# Nanobody edits against the RCK C-terminal domain of VV1438

The target is the RCK C-terminal domain of VV1438, a putative transport protein from Vibrio vulnificus. The site spans several strand residues and the neighboring loops and helices.

Target sequence: KEVFDRNLLDLRIVEEEIVVKSDAIAGKRLSDLNLSEYGCFLNRVIRAQIEMPMDLDIVLAKGDILQVSGEKSRVHGLAERIGF

Starting nanobody (VHH): EVQLVESGGGLVQAGGSLRLFCAASGFTSDPYIMAWLRQAPGKRREWVALIYDSGLTAYAKSVKDRFTISRDNAKNTVSLQMNSLKPEDTAIYFCAKEYYSGSHWGQSWGQGTQVTVSS

The predicted pose of the binder on its target:
């Protein structure tokens, strides 16, 4: 079981692009989200095909893309929150 | 405020090894993720390795089995052991910390350290 879990862990690390679709998230500052609670590292924010500067406190808008890395189930949990 | 300082970069021949270090200050006990990322000339910055506050690690496919991320909590350092280096590993390597502290999410980044792998 532990060997099986270790192999799944290797296969379960993903980099995903998550589109901001949730009215509860659009309009919030990036700094107001707790992405670390989801175990996701934010690689970049893309708006209109342009990478946004991460040193700004970005106010998220619908259609923004968050590219994140992390364990698959945690990335999917984040996607459920901000994609809706 | 978290400050990150990378060291250990340099010039190495293909097949060689290097160990990068990231010294961090201003840590709290709040949740965090430490990461190594890299940016090759003319390319987008890409993640390389992650280590969670739990000790769980993750690697990009291109470096899996060659690179090892590790953490020394007593010294507040994170390191990246890079073995079997290839010219394609040439890049500026950045240490980053993602954290939630004082009710705010944030990231801190180092200035980067150059790694050059000659053929």
């Amino acid at each position: 079981k532990e060997v099986f879990d270790r192999n799944l862990l290797d296969l379960r690390i993903v980099e995903e692009e998550i589109v901001v679709k949730s009215d509860a998230i659009a309009g919030k500052r990036l700094s107001d989200l707790n992405l670390s609670e989801y175990g996701c590292f934010l690689n970049r924010v893309i708006r209109a095909q342009i990478e946004m500067p991460m040193d700004l406190d970005i106010v998220l808008a619908k259609g923004d893309i968050l590219q994140v890395s992390g364990e698959k189930s945690r990335v999917h949990g984040l996607a459920e929150r901000i994609g809706f | 405020e978290v400050q990150l300082v990378e060291s250990g970069g340099g010039l190495v021949q293909a097949g060689g090894s290097l160990r990068l270090f990231c010294a961090a200050s201003g840590f709290t006990s709040d949740p965090y993720i430490m990461a190594w990322l890299r940016q090759a000339p003319g390319k987008r910055r890409e993640w390389v390795a992650l280590i969670y506050d739990s000790g769980l690690t993750a690697y990009a496919k291109s470096v899996k089995d060659r690179f090892t991320i590790s953490r020394d909590n007593a010294k507040n350092t994170v390191s990246l052991q890079m073995n079997s280096l290839k010219p394609e590993d040439t890049a500026i390597y950045f240490c980053a910390k993602e954290y939630y502290s004082g009710s705010h999410w944030g990231q801190s980044w180092g200035q980067g350290t150059q790694v050059t792998v000659s053929s």

Numbering runs sequentially along each chain and follows no antibody scheme. At the start, target F41 sits on a strand, surrounded by binder I33, A35, L37, L50, A96, E98, Q107 and W109. Binder Y52 hydrogen bonds to the target's loop backbone, W105 rests against target L30, S31, L35 and L42, and binder R45 forms a salt bridge with target E51.

All structures and effects on binding here are computed, not measured. Each design is compared with the template, meaning the best design up to that point.

## L50->Y

L50->Y, in CDR2, is predicted to diminish binding. The leucine lies against target F41, while the tyrosine design has no reliable pose to inspect. A larger, more polar ring may fit poorly beside F41, and the template keeps leucine.

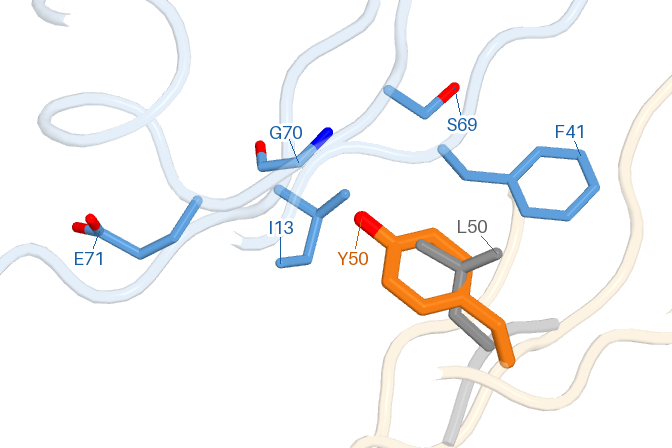
L50->Y with target I13, F41, S69, G70 and E71, showing the old side chain in gray, the new one in orange and target residues in blue. The close-ups each come from a single predicted structure, whose polar contacts are dashed; the text follows the consensus of the predictions, so the two can differ.

## S103->Q

In CDR3, S103->Q leaves predicted binding about the same. The serine only grazes target S31, and glutamine finds no lasting partner, which suggests a peripheral position. Contacts shift elsewhere with no net benefit, so the edit is dropped.

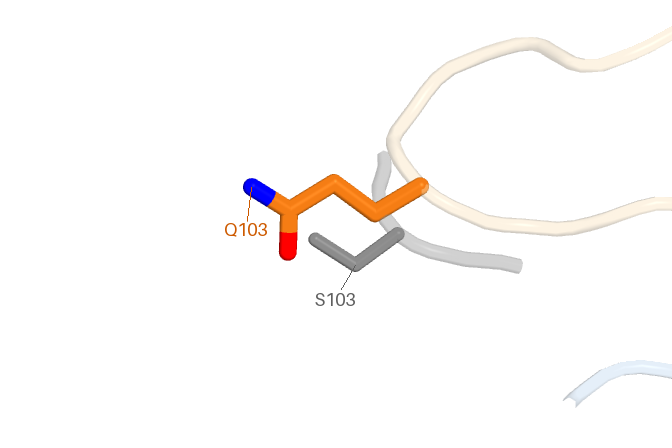
S103->Q, with no target residue near enough to draw.

## H104->A

Little change in affinity is expected from H104->A. This CDR3 histidine brushes S31 and D32 on a target helix, and alanine still brushes S31. The ring apparently contributes little here. The template is unchanged.

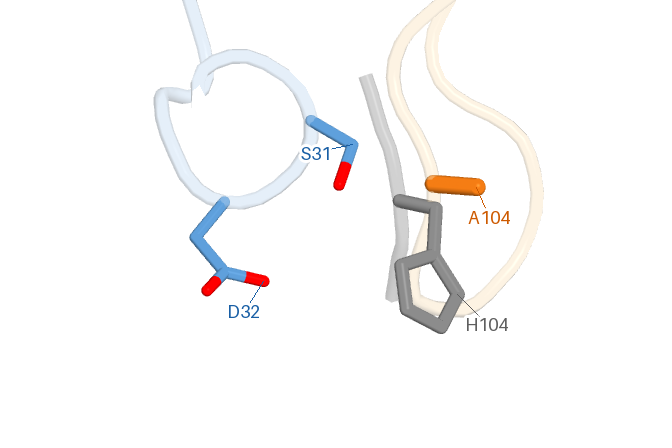
H104->A beside target S31 and D32.

## A58->L

A58->L is predicted to boost binding slightly. The CDR2 alanine touches target I13, whereas leucine reaches target G70 and E71. The longer nonpolar side chain may cover a little more surface where strand meets loop. This design becomes the template.

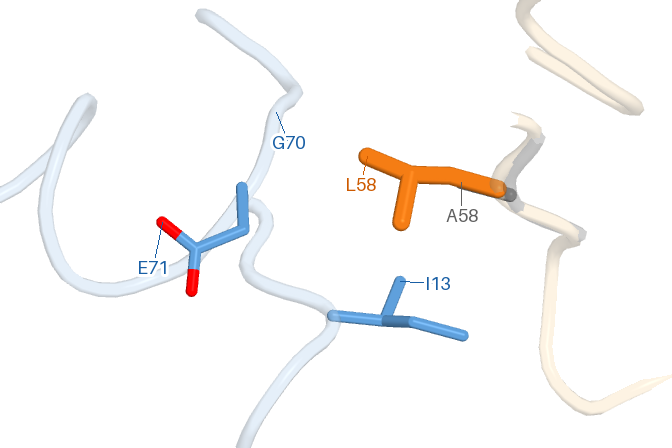
A58->L with target I13, G70 and E71.

## I33->N

On the L58 template, I33->N probably reduces expected affinity. The CDR1 isoleucine packs against target G39, C40 and F41, and the asparagine design cannot be placed with confidence. An amide is costly to bury without a hydrogen bond partner, and it may lack one in this setting. The edit is not kept.

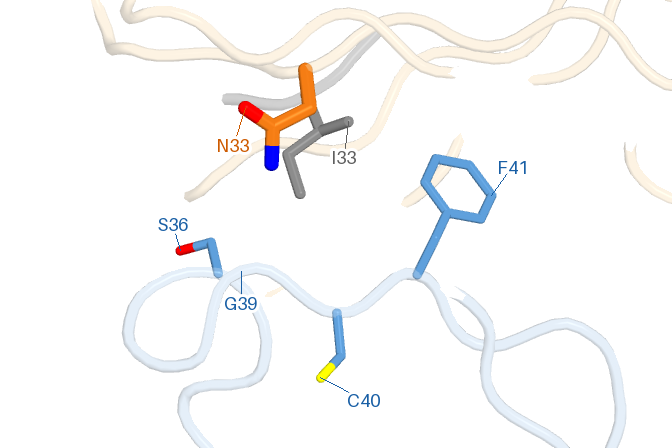
I33->N near target S36, G39, C40 and F41.

## A35->L

A large loss of binding is predicted for A35->L. The CDR1 alanine's methyl group sits directly against target F41, and no dependable pose emerges with leucine. Given how many binder side chains surround that ring, crowding is a likely cause. Alanine stays.

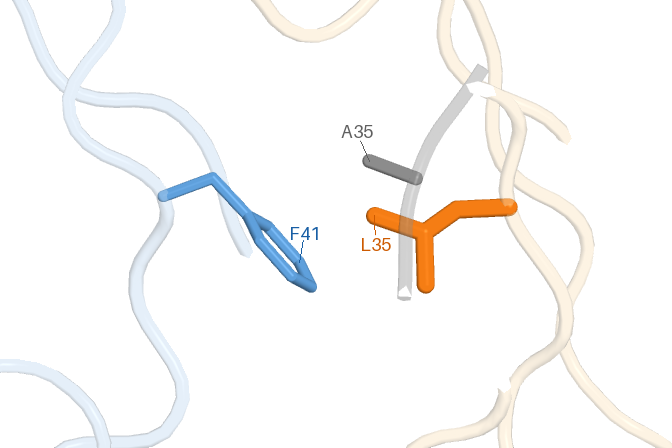
A35->L next to target F41.

## H104->E

H104->E is expected to leave affinity essentially unchanged. Glutamate settles against target S31, where histidine only skims S31 and D32. Elsewhere, binder P31 gains contact with target S36 and E37, while binder W47 loses hydrogen bonds to target E15 and S69. These shifts may offset each other, and the template keeps histidine.

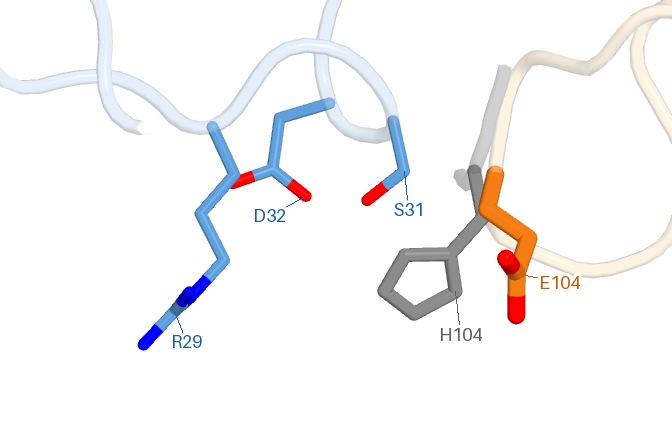
H104->E with target R29, S31 and D32.

## A35->F

A35->F is predicted to diminish binding sharply. Alanine's contact with target F41 gives way to a complex too uncertain to interpret. Aromatic rings can stack well when they have room, but both leucine and phenylalanine fare badly here, suggesting that only a small side chain fits. The edit is discarded.

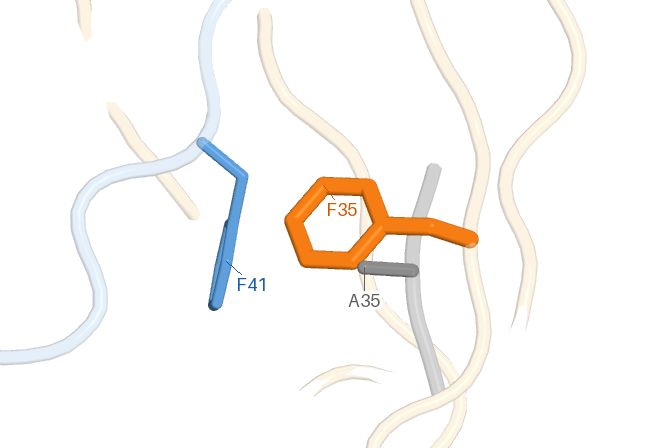
A35->F beside target F41.

## L58->T

Predicted binding holds roughly steady with L58->T. Threonine trades leucine's packing against target G70 and E71 for contact with target I13, the partner alanine had. The small differences among all three residues suggest a tolerant position with more than one surface to lean on. Leucine remains in the template.

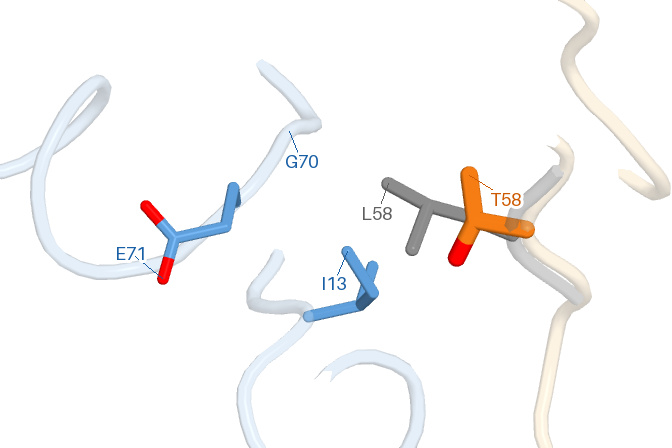
L58->T with target I13, G70 and E71.

## I33->Y

I33->Y is expected to reduce affinity greatly. Isoleucine fits against target G39, C40 and F41, but the tyrosine design yields no trustworthy arrangement. Its ring is plausibly too bulky for a spot so close to the target backbone. The template stays as it is.

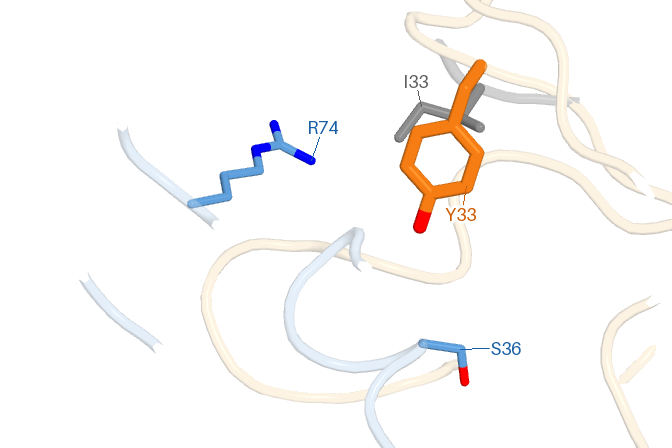
I33->Y with target S36 and R74, the old binder overlaid on the new pose.

## Y100->K

Y100->K makes no appreciable difference to predicted binding. The CDR3 tyrosine rests on target N34, while lysine only grazes N34 and S36. Binder Y32 picks up contacts with target S36 and G39 as binder I33 and W47 lose others, so the interface may simply compensate. Tyrosine is retained.

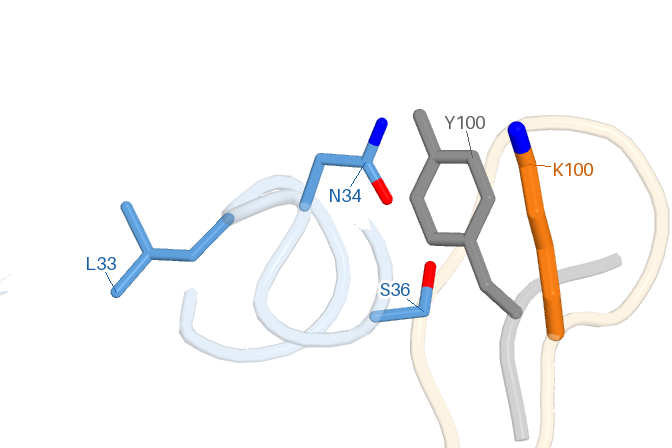
Y100->K near target L33, N34 and S36.

## S54->D

S54->D is expected to enhance affinity. The CDR2 serine has no stable target contact, whereas aspartate forms a salt bridge with R74 on a target helix. Binder P31 also gains contact with target S36. The likeliest explanation is that a previously idle position now complements a positive charge. This design, carrying A58->L/S54->D, becomes the template.

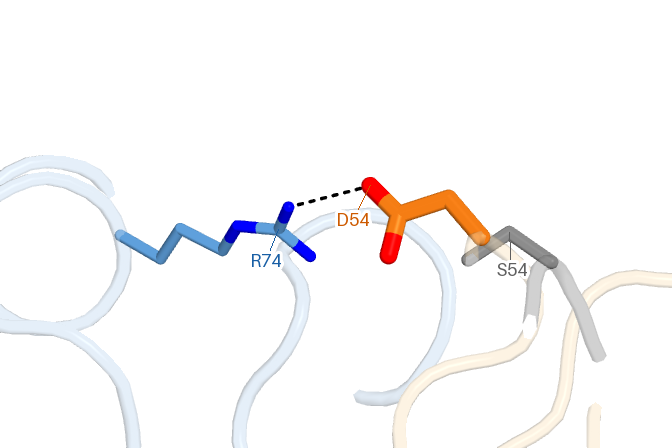
S54->D beside target R74.

## E98->Q

With E98->Q, expected affinity stays about level. Both side chains at this CDR3 position pack against target F41 and hydrogen bond to the backbone of target L42, and glutamine adds a bond to the backbone of target C40. Shape and hydrogen bonding seem to matter more here than charge. The template keeps glutamate.

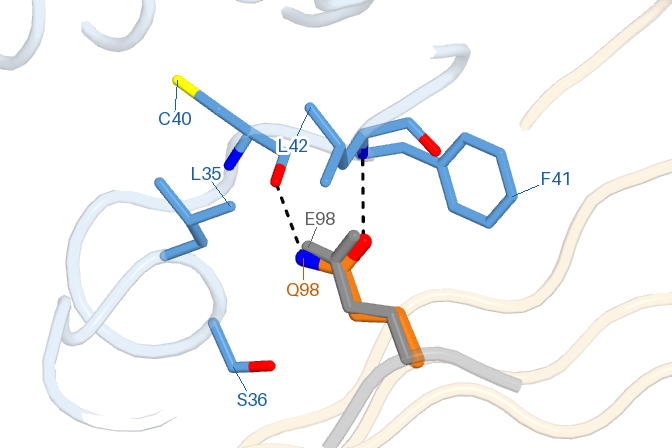
E98->Q with target L35, S36, C40, F41 and L42.

## I33->N with D54 present

On the A58->L/S54->D template, I33->N is predicted to boost binding. Asparagine gives up isoleucine's packing against target G39 and C40, keeps touching F41, and hydrogen bonds to the backbone of target S36. CDR2 contacts shift too: binder L50 gains target I13 and G70, and binder Y59 makes a backbone-to-backbone hydrogen bond with I13, while binder W47 and L58 lose contact with that residue.

The same edit looked unfavorable earlier, and the two templates differ only by S54->D. The salt bridge may favor a pose in which the amide finds a partner, although the doubt over the earlier result makes that reading tentative. The edit is carried forward.

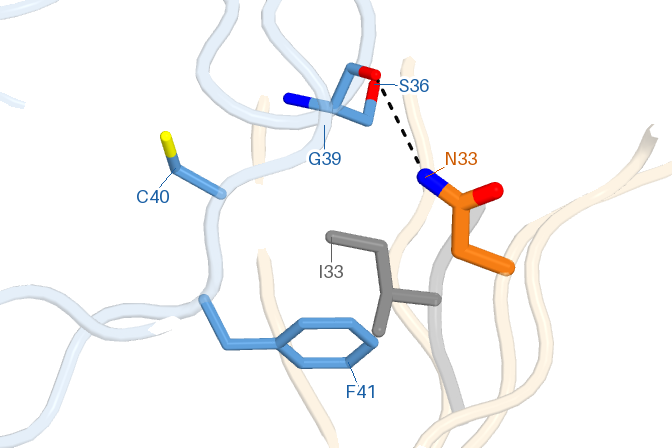
I33->N with target S36, G39, C40 and F41.

## Y52->F

Binding is predicted to diminish steeply with Y52->F. The CDR2 tyrosine hydrogen bonds to the backbones of target G39 and E71 and packs against both, as well as target R74. With phenylalanine, the binder has no convincing placement. Since only the hydroxyl is removed, its hydrogen bonding probably anchors this part of the interface. Tyrosine stays.

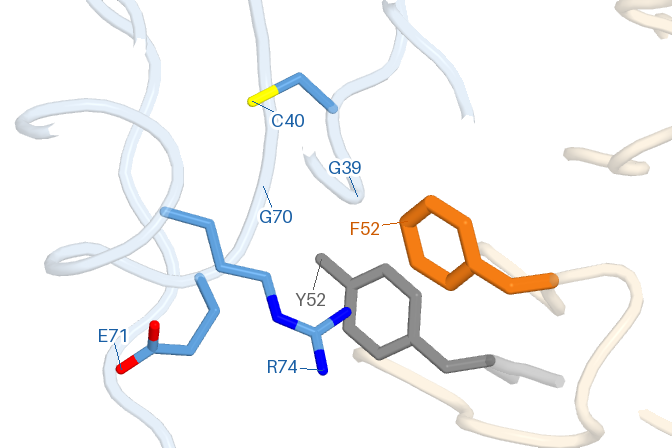
Y52->F among target G39, C40, G70, E71 and R74.

## A58->L/S54->D/I33->N and what the predictions favor

The best design overall carries A58->L/S54->D/I33->N. It is predicted to bind far better than the start, with moderate confidence in the modelled interface.

Its sequence: EVQLVESGGGLVQAGGSLRLFCAASGFTSDPYNMAWLRQAPGKRREWVALIYDDGLTLYAKSVKDRFTISRDNAKNTVSLQMNSLKPEDTAIYFCAKEYYSGSHWGQSWGQGTQVTVSS

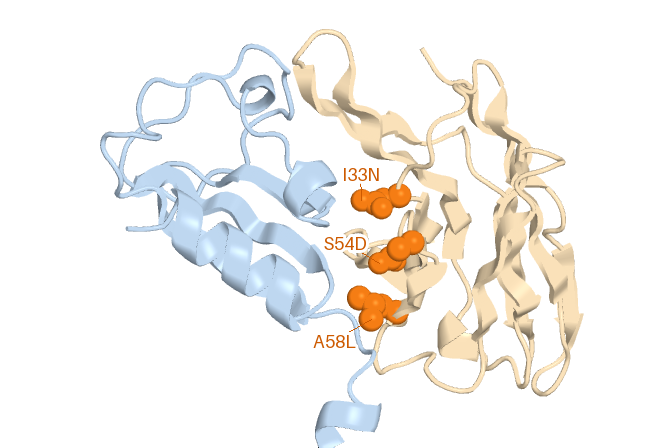
The whole final complex, with the target in pale blue, the binder in pale orange and side chains that differ from the start as orange spheres.

The predictions favor a snug fit around target F41, with a small alanine at binder position 35 and leucine at 50. Around that core they favor well-placed polar groups: tyrosine at 52 for the backbone of target G39 and E71, aspartate at 54 for target R74 and, with that aspartate present, asparagine at 33 for the backbone of target S36. Leucine at 58 helps slightly, though threonine does about as well.

Binder R45, W47, W105 and Q107 also contact the target in the best design, but no edit tests their contribution. Binder positions 98, 100, 103 and 104 accept the substitutions tried with little predicted effect. The changes to avoid are bulky side chains at 35, tyrosine at 33 or 50, and loss of the hydroxyl on binder Y52.